Side-chain substitutions in a minibinder against a HicB family antitoxin

The surface this binder covers runs from a set of strands carrying acidic, basic and hydrophobic side chains, across a short loop, and onto one face of a helix. It belongs to a type II toxin-antitoxin system HicB family antitoxin from Cyanophyceae, and the sequence here may be just one domain of that protein.

Target sequence: MTVSNVFDGYTIDLFQDEDGDWLARLTEMPSVPAFADSPQGAITELETAWQGVKKSYRKHGDPIPIIETISAKS

Starting minibinder, 71 residues: MYITIPEAKRLLKKYIKILIKEGIPITPMVSESLVESFAAALNPEDAEEFIANGDAIMKQLTKELKEELAQ

Computed backbone of the complex, before any changes:
Amino acid sequence: MTVSNVFDGYTIDLFQDEDGDWLARLTEMPSVPAFADSPQGAITELETAWQGVKKSYRKHGDPIPIIETISAKS
Amino acid sequence: MYITIPEAKRLLKKYIKILIKEGIPITPMVSESLVESFAAALNPEDAEEFIANGDAIMKQLTKELKEELAQ
């Protein structure tokens, strides 16, 4: 389901690893992760990471890898 | 809340290991995305340094993981 505006329709995979670090990542694009010491912190860091990744794609002139509904067509 | 470059490298290495276990290939595009993602946790000066050195960082971390697995 596409439910998140800040993540452009991507869903979030969130879990705590063995070291106690919280990992959040875009489920459909696992090349975009973030870690923090709390679940809310990991999601916040993920927002920042996603903005940076999108900026990098635009700088290189590459299309952002997009879930079908996000790529702005029917 | 910023982390340090050594901490970003530790976390990045840990995440690369997860991707390998999941069978997700580390393509150049994935590599650059990972560098950008972890740089977002660094202060602006460290973020610029991390990104500028991103290719070397990814190569070194991947080499370390490969050697750890090969023993």

Binder helix 1 lies against the strands, around target D17, R25 and F35. Binder helix 2 covers the loop at target S31 and the helix from target T48 to H60. All structures and outcomes here are computed predictions, not measurements, and real binding may differ. Each mutant is made from and compared with the baseline, meaning the best design so far.

The first mutant, Y15F in helix 1, is predicted to be a far worse binder than the starting baseline. The tyrosine rests against target L23, R25, P30, P33 and F35, and hydrogen bonds to R25 and the P30 backbone. Phenylalanine loses both bonds and keeps only the packing with R25 and P33. Contacts also shift elsewhere, so the hydroxyl may help position more than its own ring.

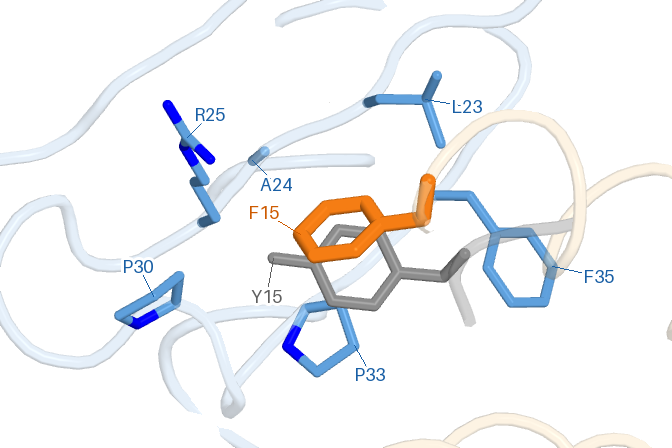
Y15F is shown with the old side chain in gray, the new one in orange, and target residues including L23, R25, P30, P33 and F35 in blue. Dashes in these pictures mark polar contacts in a single prediction; a bond that most other predictions lack is treated as absent in the text.

In the modelled complex, S37I in helix 2 binds less favorably than the baseline. Serine only grazes the target, whereas isoleucine packs against target V32, A49 and V53. However, binder S33 loses packing and a hydrogen bond with target S31, and binder E32 loses its bond to target S56. The added bulk probably displaces these neighbors.

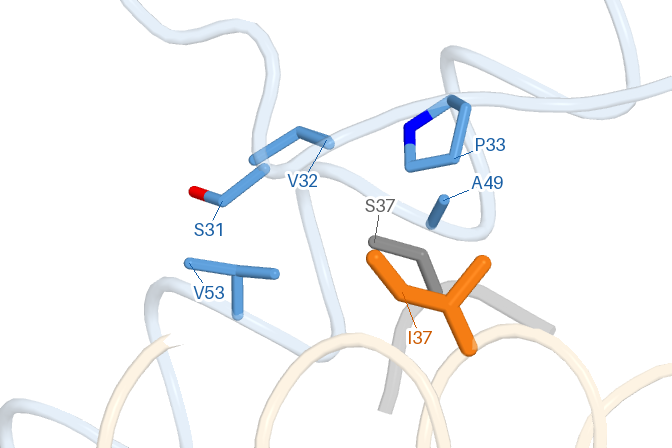
S37I is shown with target S31, V32, P33, A49 and V53.

The predicted outcome of A40L, further along helix 2, is a large loss of binding. Both side chains sit on target T48 and A49, so leucine finds no new partner. Binder I18 gains contact with target F15, but binder K14 loses its packing and E32 its bond to target S56. This suggests a close fit that cannot take leucine without shifting the binder.

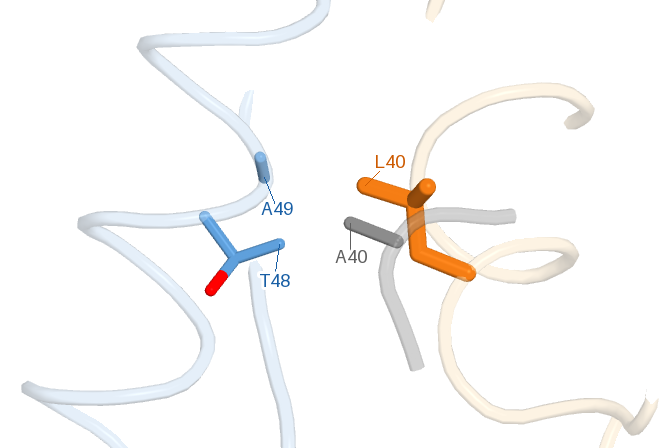
A40L is shown beside target T48 and A49.

For this binder, E32R in helix 2 is predicted to help binding. Glutamate hydrogen bonds to target S56 and H60 and leans on the histidine. Arginine gives up those bonds, stays against H60 and forms a salt bridge with target D62. A long, positive side chain plausibly suits this acidic neighbor better than a negative one. E32R becomes part of the baseline.

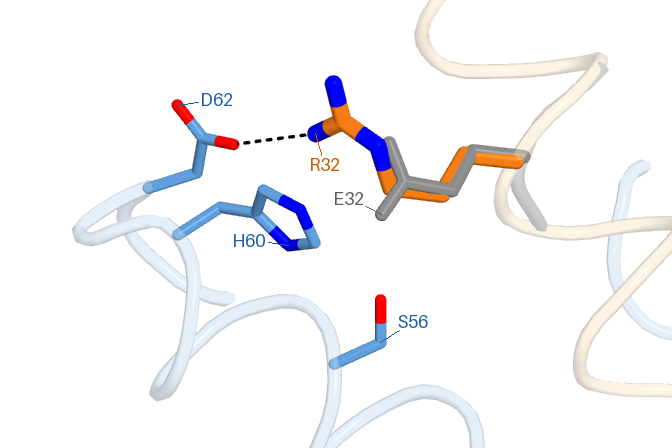
E32R is shown with target S56, H60 and D62.

Y15Q in helix 1 is expected to lower affinity sharply. Glutamine keeps the hydrogen bond to the target P30 backbone and the contact with P33, but loses the bond to R25 and the packing with L23, R25, P30 and F35. A polar tip alone seems a poor replacement for a broad aromatic ring.

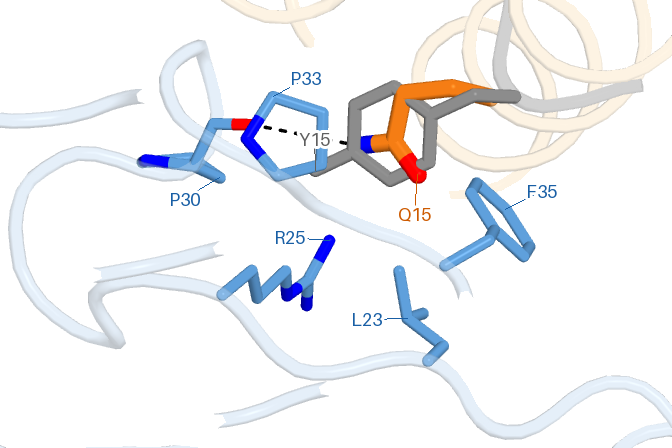
Y15Q is shown among target L23, R25, P30, P33 and F35.

The S37W mutant, in helix 2, is predicted to be a far worse binder than the baseline. Serine here lies against target P33. The tryptophan mutant cannot be placed on the target with confidence, so there are no new contacts to interpret. Crowding is a reasonable guess, in line with the isoleucine result.

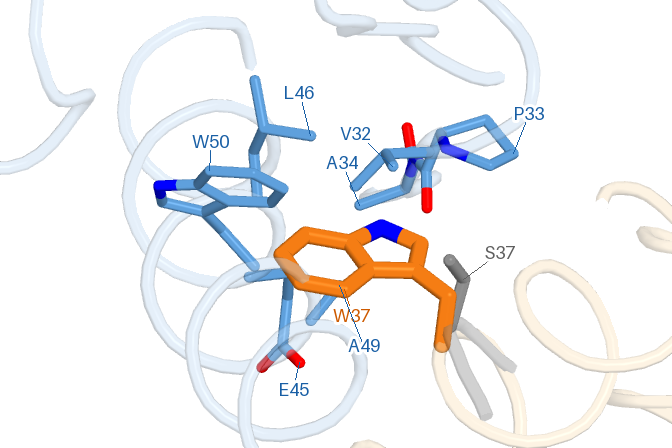
S37W is laid onto the earlier design's pose, near target V32, P33, A34, E45, L46, A49 and W50.

As modelled, L11I in helix 1 binds less favorably than the baseline. Either isomer touches target F35, but with isoleucine, binder R10 loses a salt bridge to target D21 and binder K14 stops packing against target D17 and F35. Moving the branch closer to the backbone may change how this stretch of helix sits on the strands.

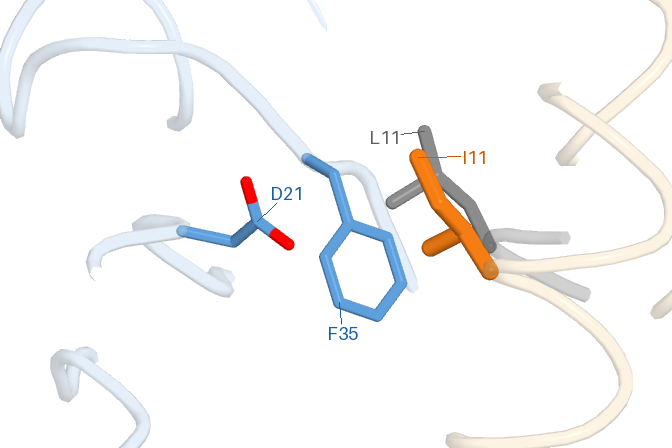
L11I is shown with target D21 and F35.

The computed outcome of I24M, in the loop between binder helices 1 and 2, is no real change in binding. Methionine covers target P30 as isoleucine does, and its extra reach brings no further partner. The baseline keeps isoleucine.

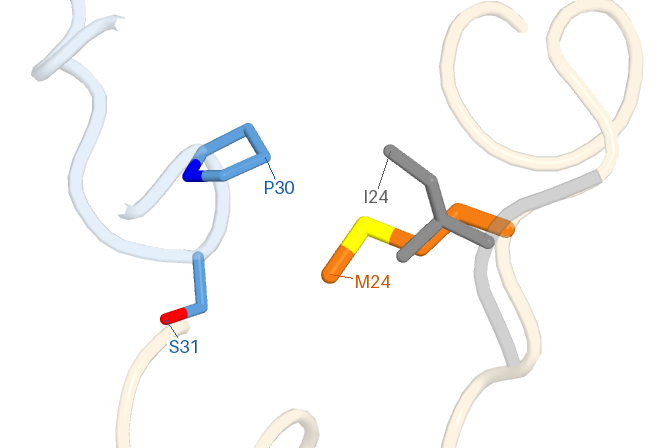
I24M is shown next to target P30 and S31.

K14L in helix 1 is predicted to hinder binding. Lysine does two jobs, packing against target D17 and F35 while forming salt bridges with D17, D19 and D21. Leucine preserves the packing but has no charge to offer, which points to charge pairing with this acidic cluster as the missing contribution.

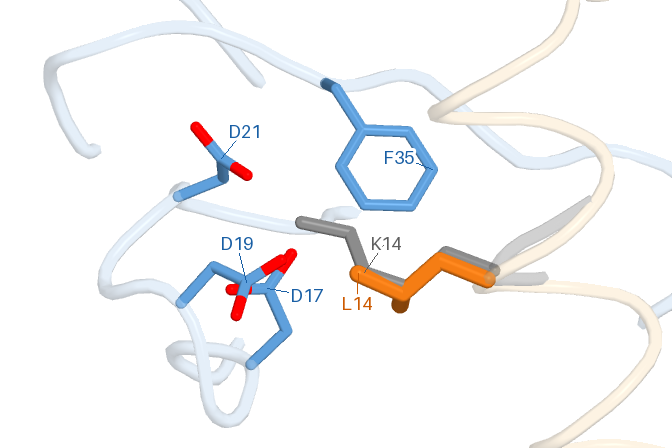
K14L is shown with target D17, D19, D21 and F35.

I24V in the binder's loop is expected to leave affinity about where it is. The shorter valine no longer holds a steady contact with target P30. Taken with the methionine mutant, this suggests that the contact contributes little. The substitution is not carried forward.

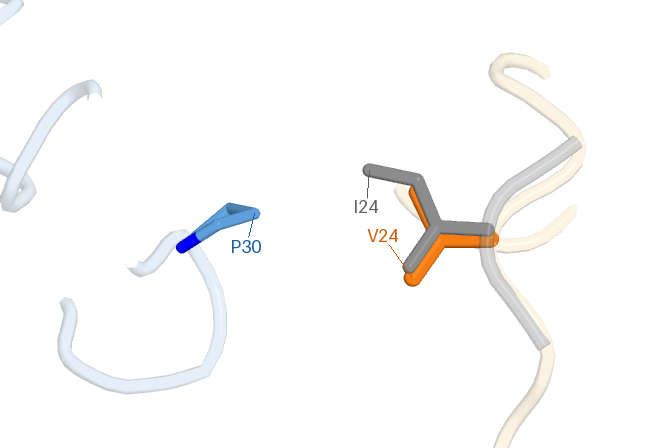
I24V is shown near target P30.

The L65A mutant, in helix 3, is predicted to be a better binder than the baseline. Neither leucine nor alanine makes lasting contact with the target, so the contacts do not explain the gain. An indirect effect on how the binder's helices settle together is possible. L65A joins E32R in the baseline.

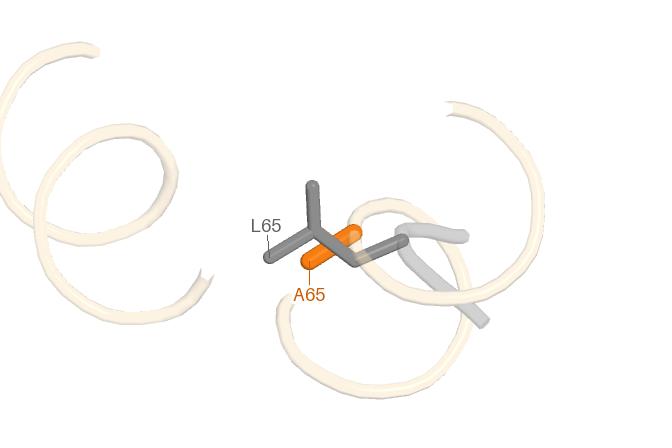
L65A is shown with no target residue close enough to be drawn.

Modelled on this updated baseline, Y15F binds less favorably. This time phenylalanine retains all of the tyrosine's packing, against target L23, R25, P30, P33 and F35, and only the hydrogen bonds to R25 and the P30 backbone disappear. That makes it cleaner evidence that the hydroxyl itself matters.

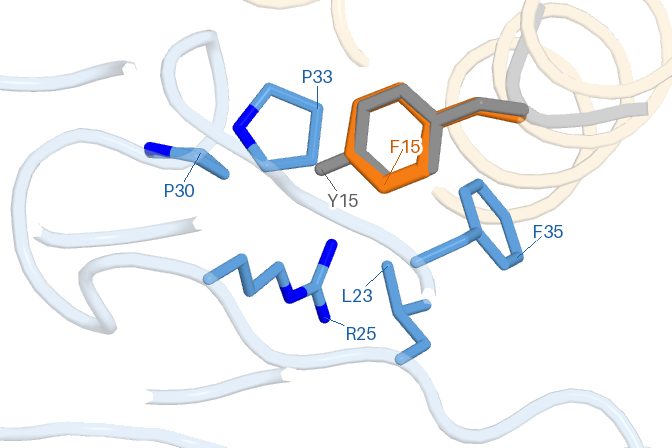
Y15F is shown among target L23, R25, P30, P33 and F35.

M29I, early in helix 2, brings no real change in predicted binding. The binder's methionine only brushes target Y57 and D62 in this baseline. Isoleucine settles against Y57, and binder S37 picks up contact with target P33, but the extra packing yields no clear benefit. Methionine stays.

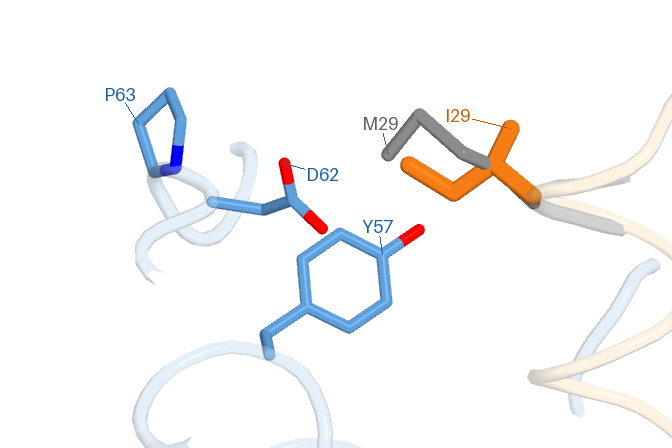
M29I is shown with target Y57, D62 and P63.

For this binder, F38Y in helix 2 is predicted to hinder binding. Both rings lie on target P33 and F35, but the new hydroxyl finds no hydrogen bond on the target, and binder K14 loses contact with target F35. An unpaired polar group is probably costly on this hydrophobic patch, whereas the hydroxyl of binder Y15 has partners.

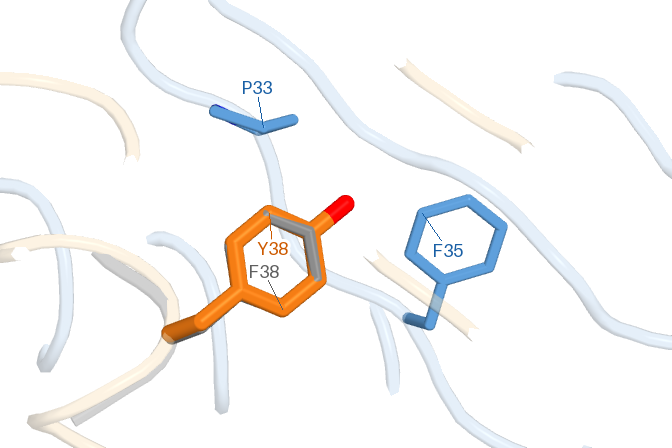
F38Y is shown beside target P33 and F35.

L11W in helix 1 is expected to lower affinity. Tryptophan meets target F35 just as leucine does, and the contacts offer no clear reason for the drop. Since isoleucine also falls short, the shape of leucine may matter more here than hydrophobicity alone.

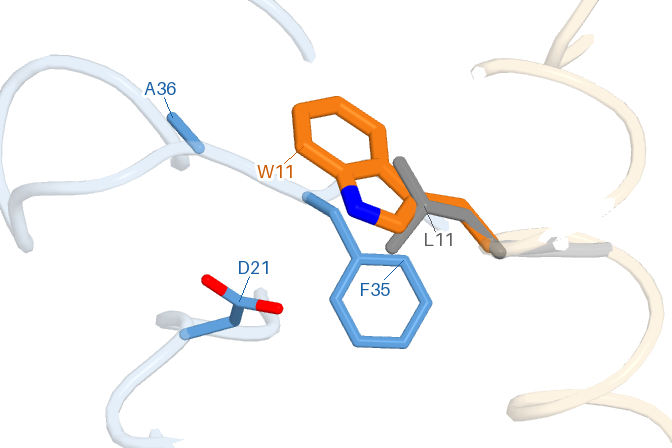
L11W is shown with target D21, F35 and A36.

The S33W mutant, in helix 2, is predicted to be a far worse binder than the baseline. Serine hydrogen bonds to both the side chain and the backbone of target S31. Tryptophan makes neither bond, spreading instead over target M29, S31, V53 and P65, while binder E36 gains a bond to target S56. Broader contact apparently cannot make up for replacing a compact polar group with a bulky ring.

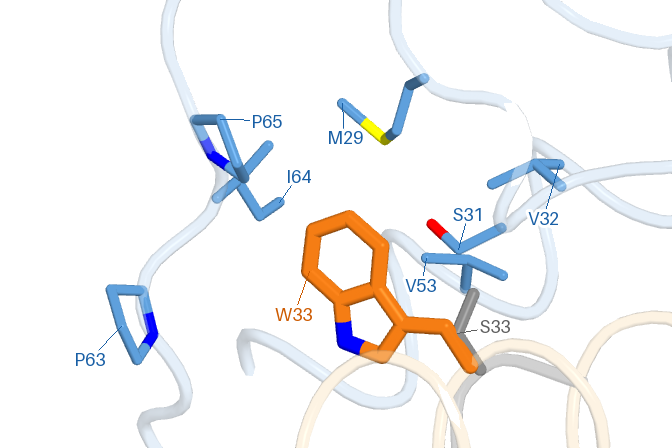
S33W is shown with target residues including M29, S31, V53 and P65.

In the modelled complex, S37I on the current baseline binds far less favorably. Isoleucine turns the serine's glancing contacts into packing with target V32, P33, A49 and V53. Once again binder S33 loses packing and a hydrogen bond with target S31, and now binder E36 also comes off target V53. Filling this space seems to cost the neighbors more than it earns.

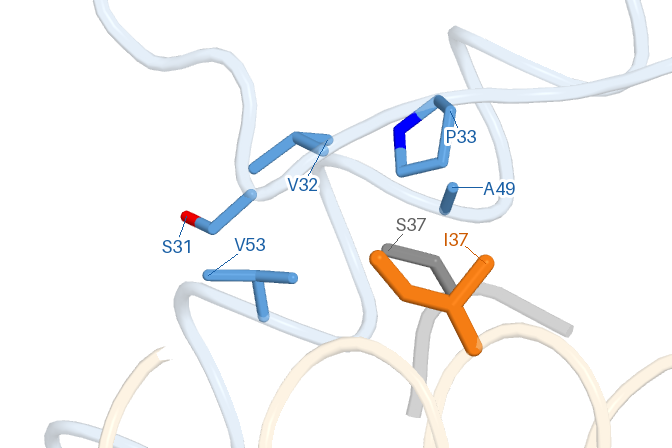
S37I is shown among target S31, V32, P33, A49 and V53.

The predicted outcome of S33D in helix 2 is a gain in binding. Aspartate keeps the packing and side-chain hydrogen bond with target S31 and adds both kinds of contact with target Y57. It drops the bond to the S31 backbone, but binder S37 now makes one, and binder R32 gains a bond to target H60. A compact carboxylate appears to extend the polar network that tryptophan disrupts. S33D enters the baseline.

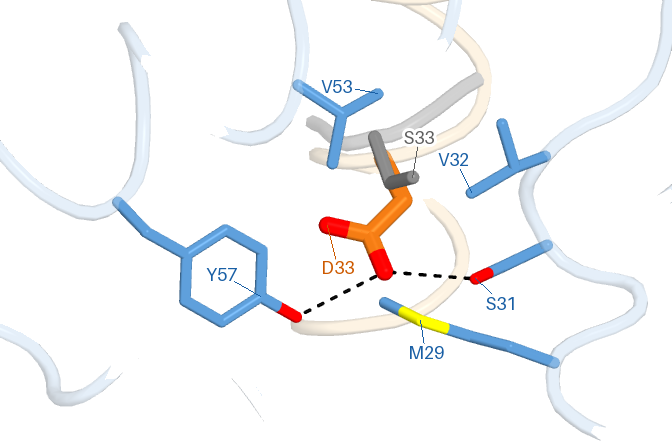
S33D is shown with target M29, S31, V32, V53 and Y57.

E36H in helix 2 is predicted to be neutral for binding. Histidine rests on target V53 and S56, as glutamate does, and adds a hydrogen bond to S56. That bond may do little more than replace one with water. The baseline keeps glutamate.

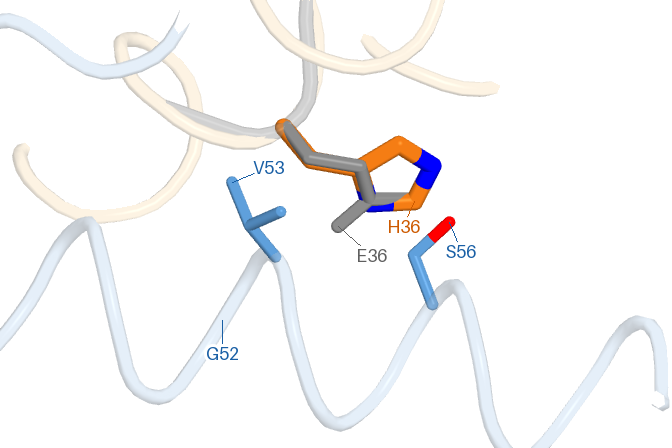
E36H is shown beside target G52, V53 and S56.

The best design in the series carries E32R, S33D and L65A. It is predicted to bind far better than the starting design, and its interface is modelled with confidence.

Final sequence: MYITIPEAKRLLKKYIKILIKEGIPITPMVSRDLVESFAAALNPEDAEEFIANGDAIMKQLTKEAKEELAQ

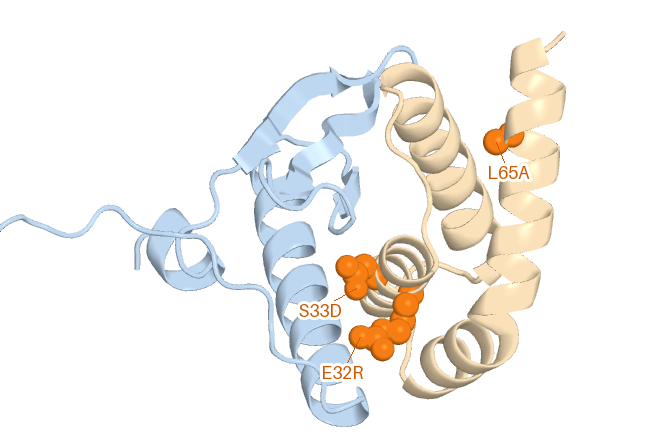
The whole final complex is shown with the target in pale blue, the binder in pale orange, and side chains that differ from the start as orange spheres.

On the strand side of this target, the predictions favor a tyrosine at binder position 15, with its ring on the patch around target P33 and F35 and its hydroxyl bonded to target R25 and the P30 backbone. They favor a positive side chain at binder position 14, facing target D17, D19 and D21, along with leucine at 11 and phenylalanine at 38 against target F35.

Along the target's loop and helix, they favor arginine at binder position 32 to reach target D62, aspartate at 33 to link target S31 and Y57, and small residues at 37 and 40. Alanine is also preferred to leucine at binder position 65, for reasons the interface does not reveal. Binder positions 24, 29 and 36 tolerate the substitutions tried.

The changes to avoid in the binder, on these predictions, are bulky hydrophobic residues at 33, 37 or 40, loss of the ring or hydroxyl at 15, loss of the charge at 14, an added hydroxyl at 38, and isoleucine or tryptophan at 11. As modelled, this surface rewards matched charges and well-placed hydrogen bonds more than extra hydrophobic bulk.